# A minibinder against the S4 domain protein YaaA

Target, the S4 domain-containing protein YaaA from the Terrabacteria group: MQIVKIDTPYITLGQLLKVLDVIQTGGQAKWFLAEHVVKVNGEEEDRRGRKIYPQDIVEIDGLEPVRVVAD

Starting binder, a helical design of 85 residues: SPSMKEIMMRIIAKRFSGASEEEKEELKAFIKEVGGELDKLKTIEERKEYVNEVLKEVYKKGSAMFFEFVLLNIVLKVLEAMENQ

The predicted pose of the binder on its target:
Amino acid sequence: MQIVKIDTPYITLGQLLKVLDVIQTGGQAKWFLAEHVVKVNGEEEDRRGRKIYPQDIVEIDGLEPVRVVAD
Amino acid sequence: SPSMKEIMMRIIAKRFSGASEEEKEELKAFIKEVGGELDKLKTIEERKEYVNEVLKEVYKKGSAMFFEFVLLNIVLKVLEAMENQ
Repeated sequence: MQIVKIDTPYITLGQLLKVLDVIQTGGQAKWFLAEHVVKVNGEEEDRRGRKIYPQDIVEIDGLEPVRVVAD
Repeated sequence: SPSMKEIMMRIIAKRFSGASEEEKEELKAFIKEVGGELDKLKTIEERKEYVNEVLKEVYKKGSAMFFEFVLLNIVLKVLEAMENQ
């Protein structure tokens, strides 16, 4: 389980993808989510604006699962 | 100081635990080639330039080289961190 610490109430899925180095720019988030399955708390998500809160678990196929936590 | 190959192998172990054994073997073959070239380069700037050139080719391959794309994005961040020290 990879831990991502945030100091805001949430981050968007697009912001998280950048933090994880899955994409280089926010513009790539739409392409990425169209091509790859991402789950937030076990539910498929395809919107880059999805809010990710502390304790949420994000899964990207083939990569280490991610838990977001408050800093 | 670890080699670029060693750094890349550590990234696979840490970030790609969900990848299949076949996918991991493909990543290791990629590391042997690309990490080998990076280890021949002497400066961080040369290494960043090479990584960016490989990223362009990997990006053209799309989903077929998704793991290599992610790996190289992480490598670029490591090189940037080393440059700022």

The site on YaaA mixes hydrophobic and polar groups. It takes in Q2 on a strand, the stretch from L20 to Q24, a helix bearing Q28, W31, F32 and E35, the adjoining H36, and a loop from D61 to P65. The binder meets the D61–P65 loop with the end of helix 1 and the loop that follows, while its helix 4 reaches across the site from target E35 to D21.

Both the structures and the changes in binding described here are computed, not measured. Each trial applies one or more replacements to the baseline, the best design up to that point.

## The binder loop and the end of helix 1

Trial 1 makes the replacement F16A, and the design ranks far lower than the starting baseline. F16 lies in the binder loop and rests against target L63, an aromatic ring on an aliphatic side chain. With alanine, the model cannot place the binder reliably. A methyl group covers little of the leucine, so lost hydrophobic burial is a likely cause.

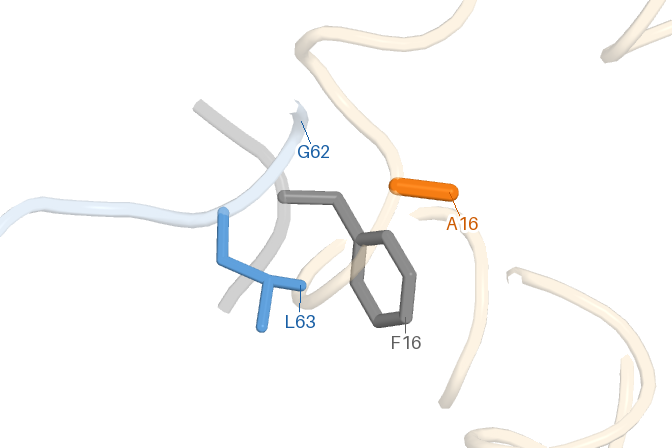
F16A beside target G62 and L63, with the old side chain in gray, the new one in orange and the target's residues in blue. Each close-up shows one of several predicted models, with close polar atoms joined by dashes; the text counts only contacts that most of the models share.

In trial 2, A19R lowers the predicted affinity. Binder A19 shares a main-chain hydrogen bond with target G62, and the arginine variant has no dependable bound structure. Arginine has the same backbone groups, so the difficulty presumably comes from fitting a long, charged side chain where the two loops draw close.

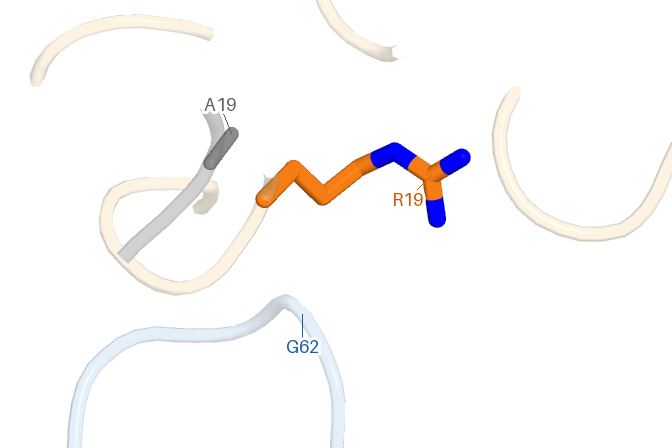
A19R beside target G62.

Trial 3, R15K, is strongly disfavored by the calculation. R15, on binder helix 1, lies against target Q2 and hydrogen-bonds to it and to the backbone of target L20, while its own backbone pairs with that of target E64. The lysine variant's position on the target is uncertain. Since lysine keeps the positive charge, the result suggests a need for arginine's reach and its flat guanidinium group, which can donate hydrogen bonds in several directions. The starting design is still the baseline.

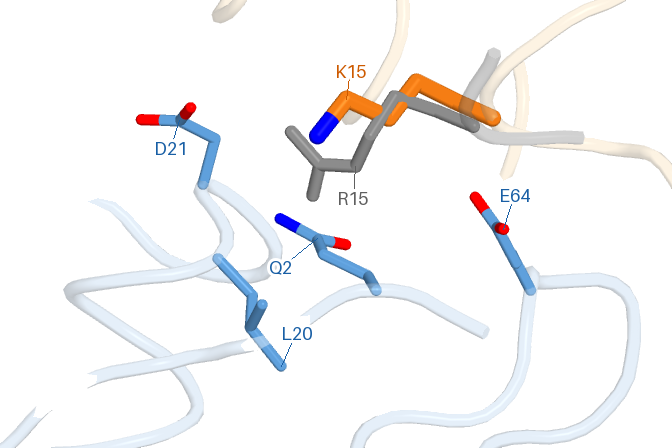
R15K among target Q2, L20, D21 and E64.

## The target helix and the patch around L63

Trial 4 introduces Y59F on binder helix 3, and predicted affinity rises. The tyrosine only grazes target Q28, whereas phenylalanine settles against both Q28 and W31. Removing the hydroxyl, which is costly to bury without a partner, may let the ring sit closer to the target helix. Y59F joins the baseline.

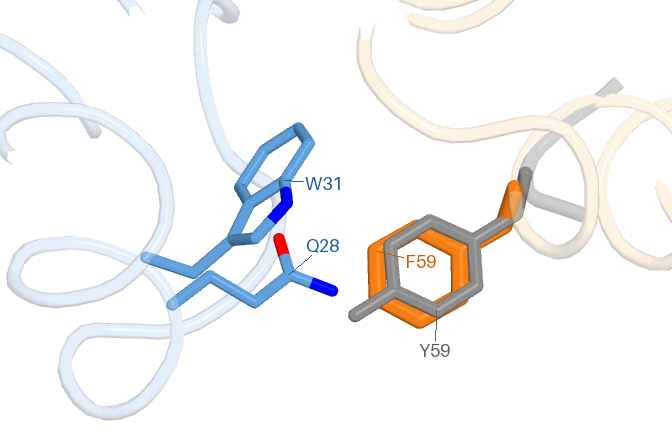
Y59F beside target Q28 and W31.

Trial 5 combines F16A/G18K and ranks far below this new baseline. Before the replacements, binder F16 covers target L63 and binder G18 makes a main-chain hydrogen bond with target G62. Afterward, no trustworthy complex emerges. Losing F16 was damaging enough alone in trial 1, so this result says little about the lysine.

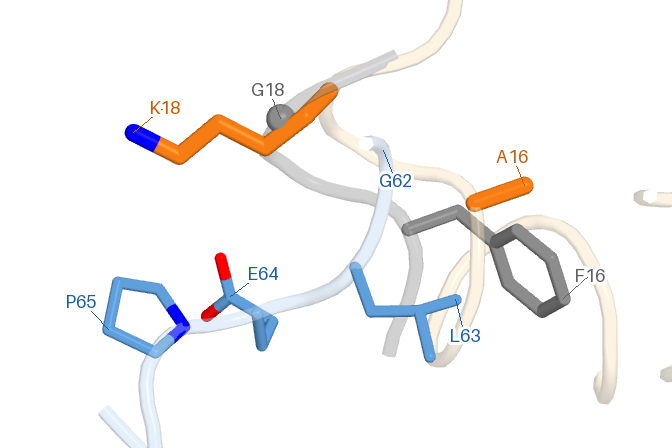
F16A/G18K along target G62, L63, E64 and P65.

Trial 6 applies F16A alone to the baseline carrying Y59F, and the design is much less likely to bind, by the model. Once more the ring that covers target L63 is gone and the binding mode becomes unclear. The added packing at the target helix apparently cannot make up for a loss at the loop.

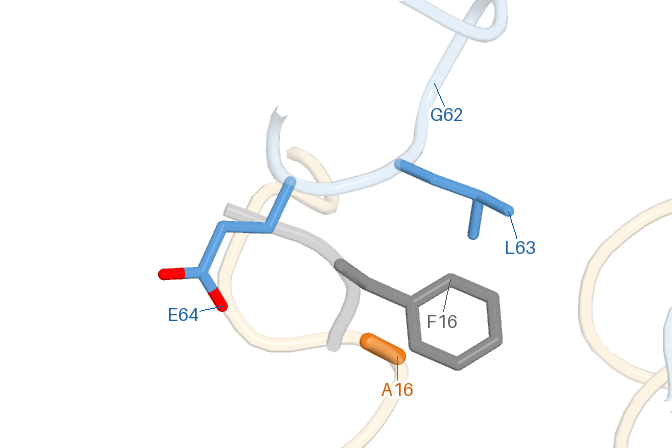
F16A beside target G62, L63 and E64.

With R15T/V70F in trial 7, predicted affinity falls steeply. In the baseline, binder R15 links target Q2, L20 and E64, and V70 on helix 4 fits against target V22 and L63. The variant yields no reliable contacts to compare. Threonine is probably too short to stand in for arginine, and phenylalanine may crowd a space suited to valine, but the two effects cannot be separated.

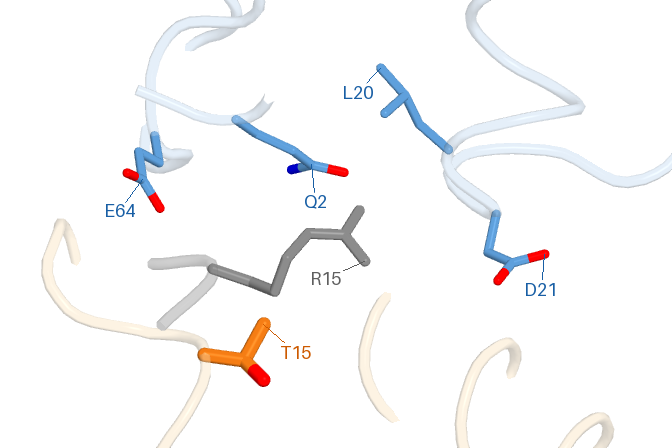
R15T among target Q2, L20, D21 and E64.

Trial 8, F66Q, is expected to give a much weaker binder. F66 projects from binder helix 4 into a cluster formed by target V22, F32 and H36. With glutamine there, the model settles on no clear arrangement. A flexible polar amide seems a poor substitute for a flat hydrophobic ring among these aliphatic and aromatic neighbors. The baseline still carries only Y59F.

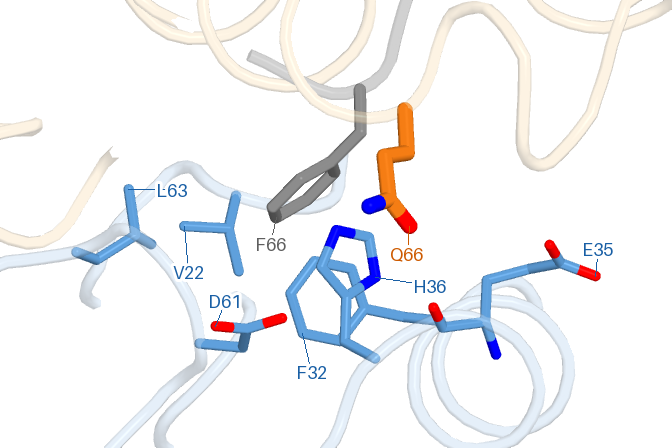
F66Q with nearby target residues, including V22, F32 and H36.

## The paired loops and the contact at helix 3

Trial 9 combines G18K/E37K, and the design ranks higher. Binder K18 keeps the main-chain hydrogen bond that glycine made with target G62 and adds packing against G62, L63 and P65. Position 37, on binder helix 2, has no lasting contact with the target as either residue. Lysine's methylene chain lying along the target loop is a plausible source of the gain, but the charge reversal at 37 could also help near an acidic site. Both replacements enter the baseline, with the credit unassigned.

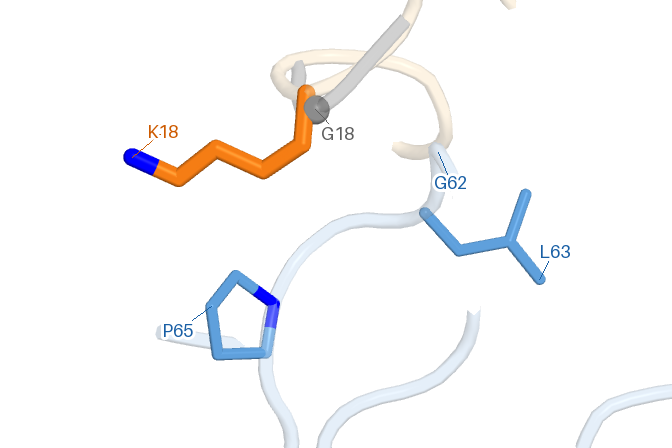
G18K beside target G62, L63 and P65.

In trial 10, F59M sends predicted affinity sharply down. Binder F59 lies against target Q28 and W31, while methionine merely brushes Q24 and Q28 and loses the tryptophan. Hydrophobicity alone therefore seems insufficient. Taken with the original tyrosine, this points to a preference for a rigid aromatic ring without a polar tip.

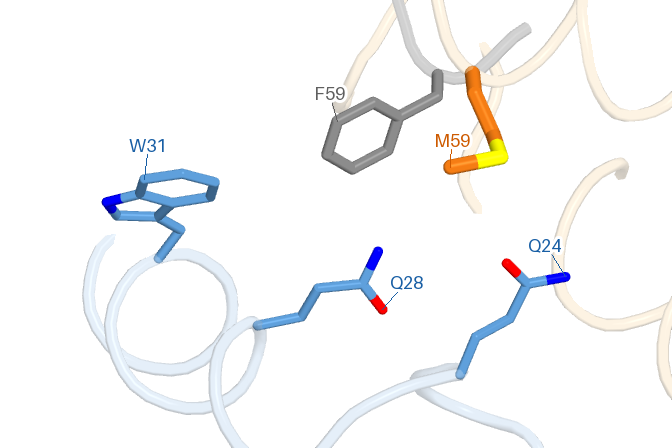
F59M beside target Q24, Q28 and W31.

Trial 11 makes R15M, which the calculation heavily disfavors. Methionine is long and unbranched like arginine, but its side chain cannot donate the hydrogen bonds to target Q2 and the L20 backbone, and the complex is no longer well defined. A long nonpolar stalk appears to supply too little of what this position needs.

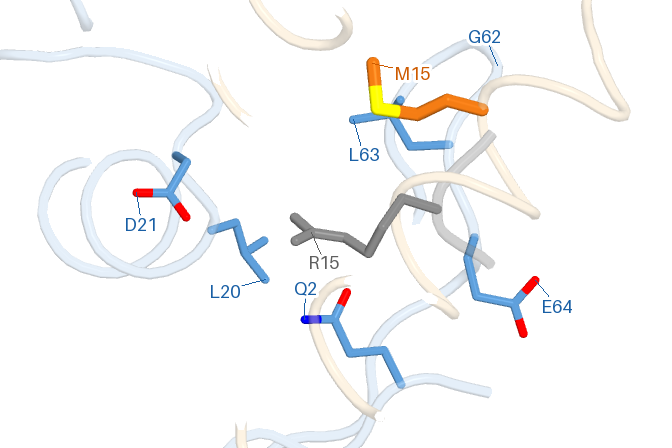
R15M superimposed on the baseline's pose, near target Q2, L20, D21 and E64.

The K18N design of trial 12 ranks lower than the baseline. Asparagine preserves the backbone hydrogen bond and the packing with target G62, but it does not reach L63 or P65. This supports the inference that lysine's length is useful at binder position 18, although it leaves the contribution of K37 unknown. K18 stays.

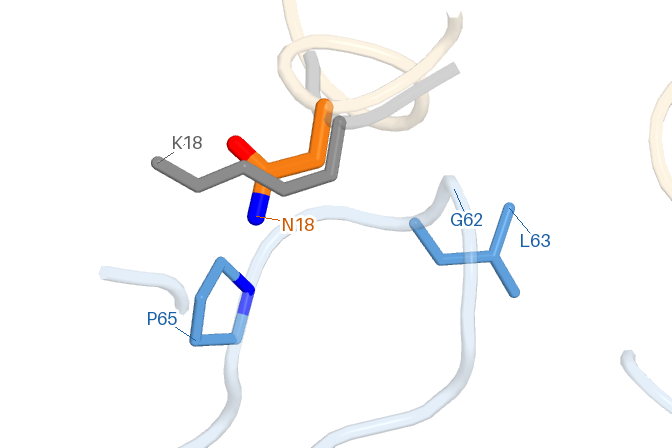
K18N beside target G62, L63 and P65.

Trial 13, R15L, leaves the design far less likely to bind, according to the model. Arginine's side-chain hydrogen bonds to target Q2 and L20 are unavailable to leucine, and the variant cannot be positioned with any certainty. Although target leucines lie nearby, extra hydrophobic character does not seem to repay the loss of polar contacts.

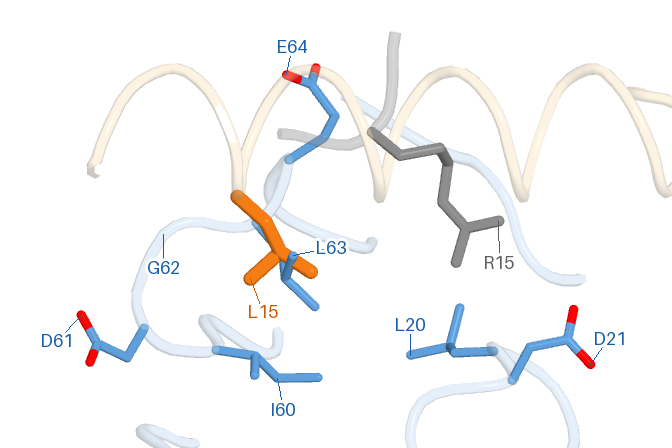
R15L overlaid on the baseline's pose, near target L20, D21 and the stretch from I60 to E64.

## Along helices 4 and 1

Trial 14 places F69D on binder helix 4, and the design ranks far lower. F69 leans on target Q24, whereas the aspartate variant has no credible placement. A polar target residue can still offer a packing surface through its methylenes and flat amide. Aspartate probably forfeits that contact, and it also adds negative charge facing an already acidic site.

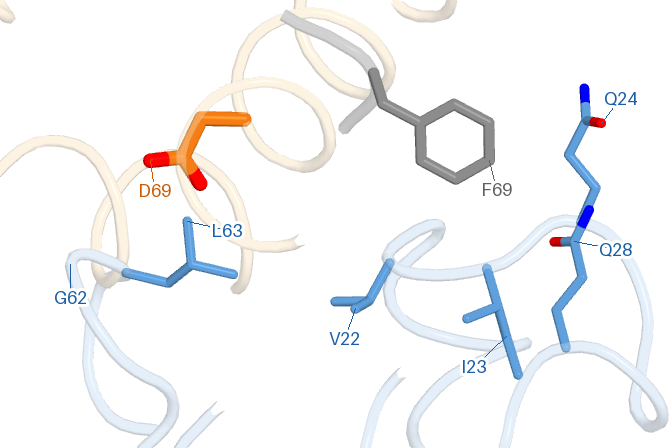
F69D superimposed on the baseline's pose, near target V22, I23, Q24 and Q28.

In trial 15, K14Q leaves predicted affinity essentially unchanged. Lysine and glutamine at this helix 1 position each make only glancing contact with target E64. The lysine's charge seems to contribute little, even with a glutamate close by. The replacement is not carried forward.

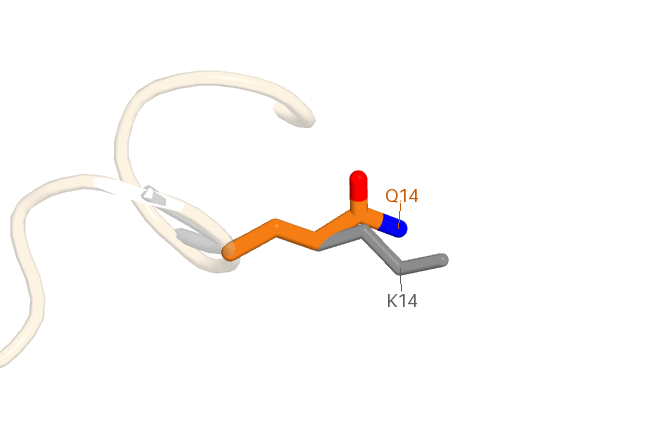
K14Q, with no target residue near enough to be drawn.

Trial 16 makes K77E, and a much weaker binder is expected. K77 on helix 4 lies against target D21, and with glutamate the model loses a definite bound arrangement. The likely explanation is electrostatic, since a positive side chain beside the aspartate becomes a negative one that would repel it.

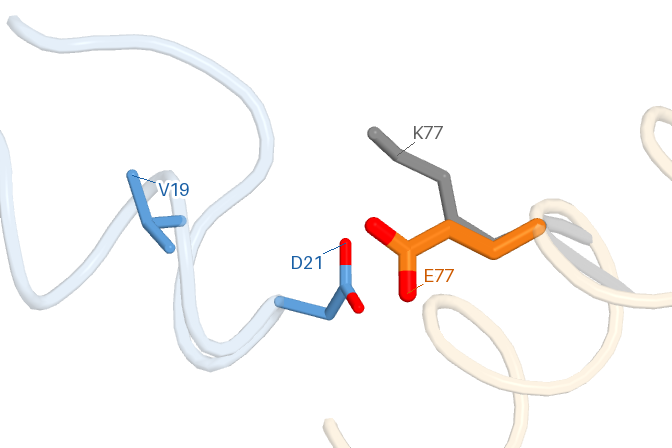
K77E overlaid on the baseline's pose, beside target V19 and D21.

K18Y, in trial 17, is strongly disfavored by the calculation. Binder K18 follows target G62, L63 and P65, but tyrosine gives no dependable complex. Size alone is evidently not what helps here. A broad, rigid ring may be unable to lie along the loop as a flexible chain does, and the positive charge is lost too.

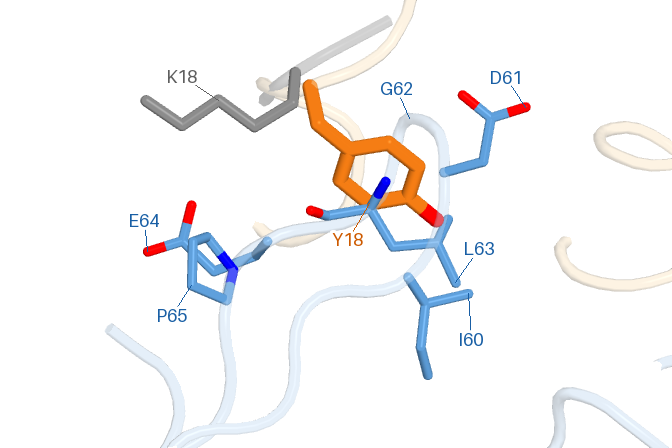
K18Y superimposed on the baseline's pose, along target I60 to P65.

Trial 18 introduces I12V on binder helix 1, and the calculation favors it. Neither isoleucine nor valine makes a persistent contact with the target, so the interface contacts do not explain the gain. A small adjustment in the binder's own packing is possible but unproven. I12V becomes part of the baseline.

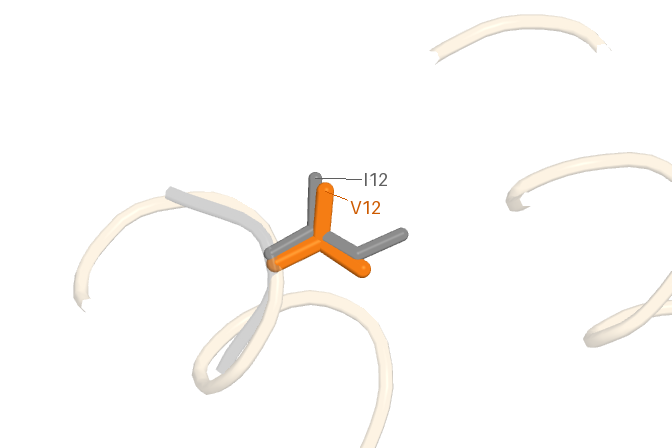
I12V, with no target residue close enough to appear.

Trial 19 combines R15I/I74L, and predicted affinity falls a long way. In the baseline, binder R15 hydrogen-bonds to target Q2, L20 and E64, and I74 on helix 4 touches target D21. The variant's binding mode is unresolved. The loss of arginine could account for this, as the single replacements at 15 suggest, so the effect of I74L remains unknown. Neither is kept.

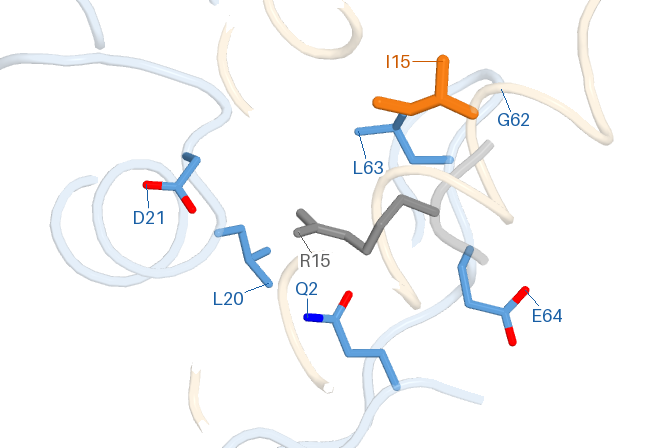
R15I overlaid on the baseline's pose, near target Q2, L20, D21 and E64.

## The interface as a whole

The best design is that of trial 18, carrying I12V/G18K/E37K/Y59F. It ranks far higher than the starting design, and its interface is predicted with confidence.

Final binder: SPSMKEIMMRIVAKRFSKASEEEKEELKAFIKEVGGKLDKLKTIEERKEYVNEVLKEVFKKGSAMFFEFVLLNIVLKVLEAMENQ

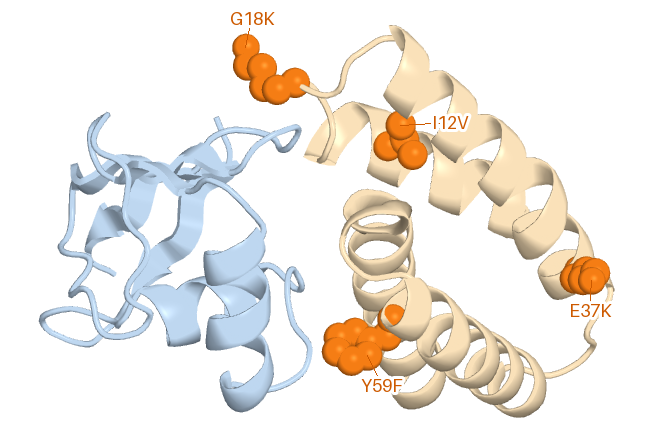
The final complex, with the target in pale blue, the binder in pale orange and the side chains that differ from the start as orange spheres.

Against YaaA, the predictions favor an arginine at binder position 15, bridging target Q2 and the backbone of L20. Neither lysine's charge nor a hydrophobic chain substitutes for it. In the following loop they favor phenylalanine at 16 over target L63, a long, flexible lysine at 18 in preference to asparagine or tyrosine, and a small alanine over arginine at 19. The main chain at 18 and 19 bonds to target G62, and binder S17 bonds to target E64.

On the helices, the predictions favor phenylalanine at binder position 66 against target V22, F32 and H36, at 69 against Q24, and at 59 against Q28. The contact between F59 and target W31 seen earlier is not evident in the final model. Lysine at 77 suits the acidic target D21. Binder S63 and N73 add hydrogen bonds, and F67, V70 and I74 add packing, though none of these is tested alone.

The changes to avoid, by these predictions, are replacing the arginine at 15, trading the interface rings for small, polar or flexible side chains, putting a ring at 18 or a long charged chain at 19, and introducing acidic residues at 69 or 77.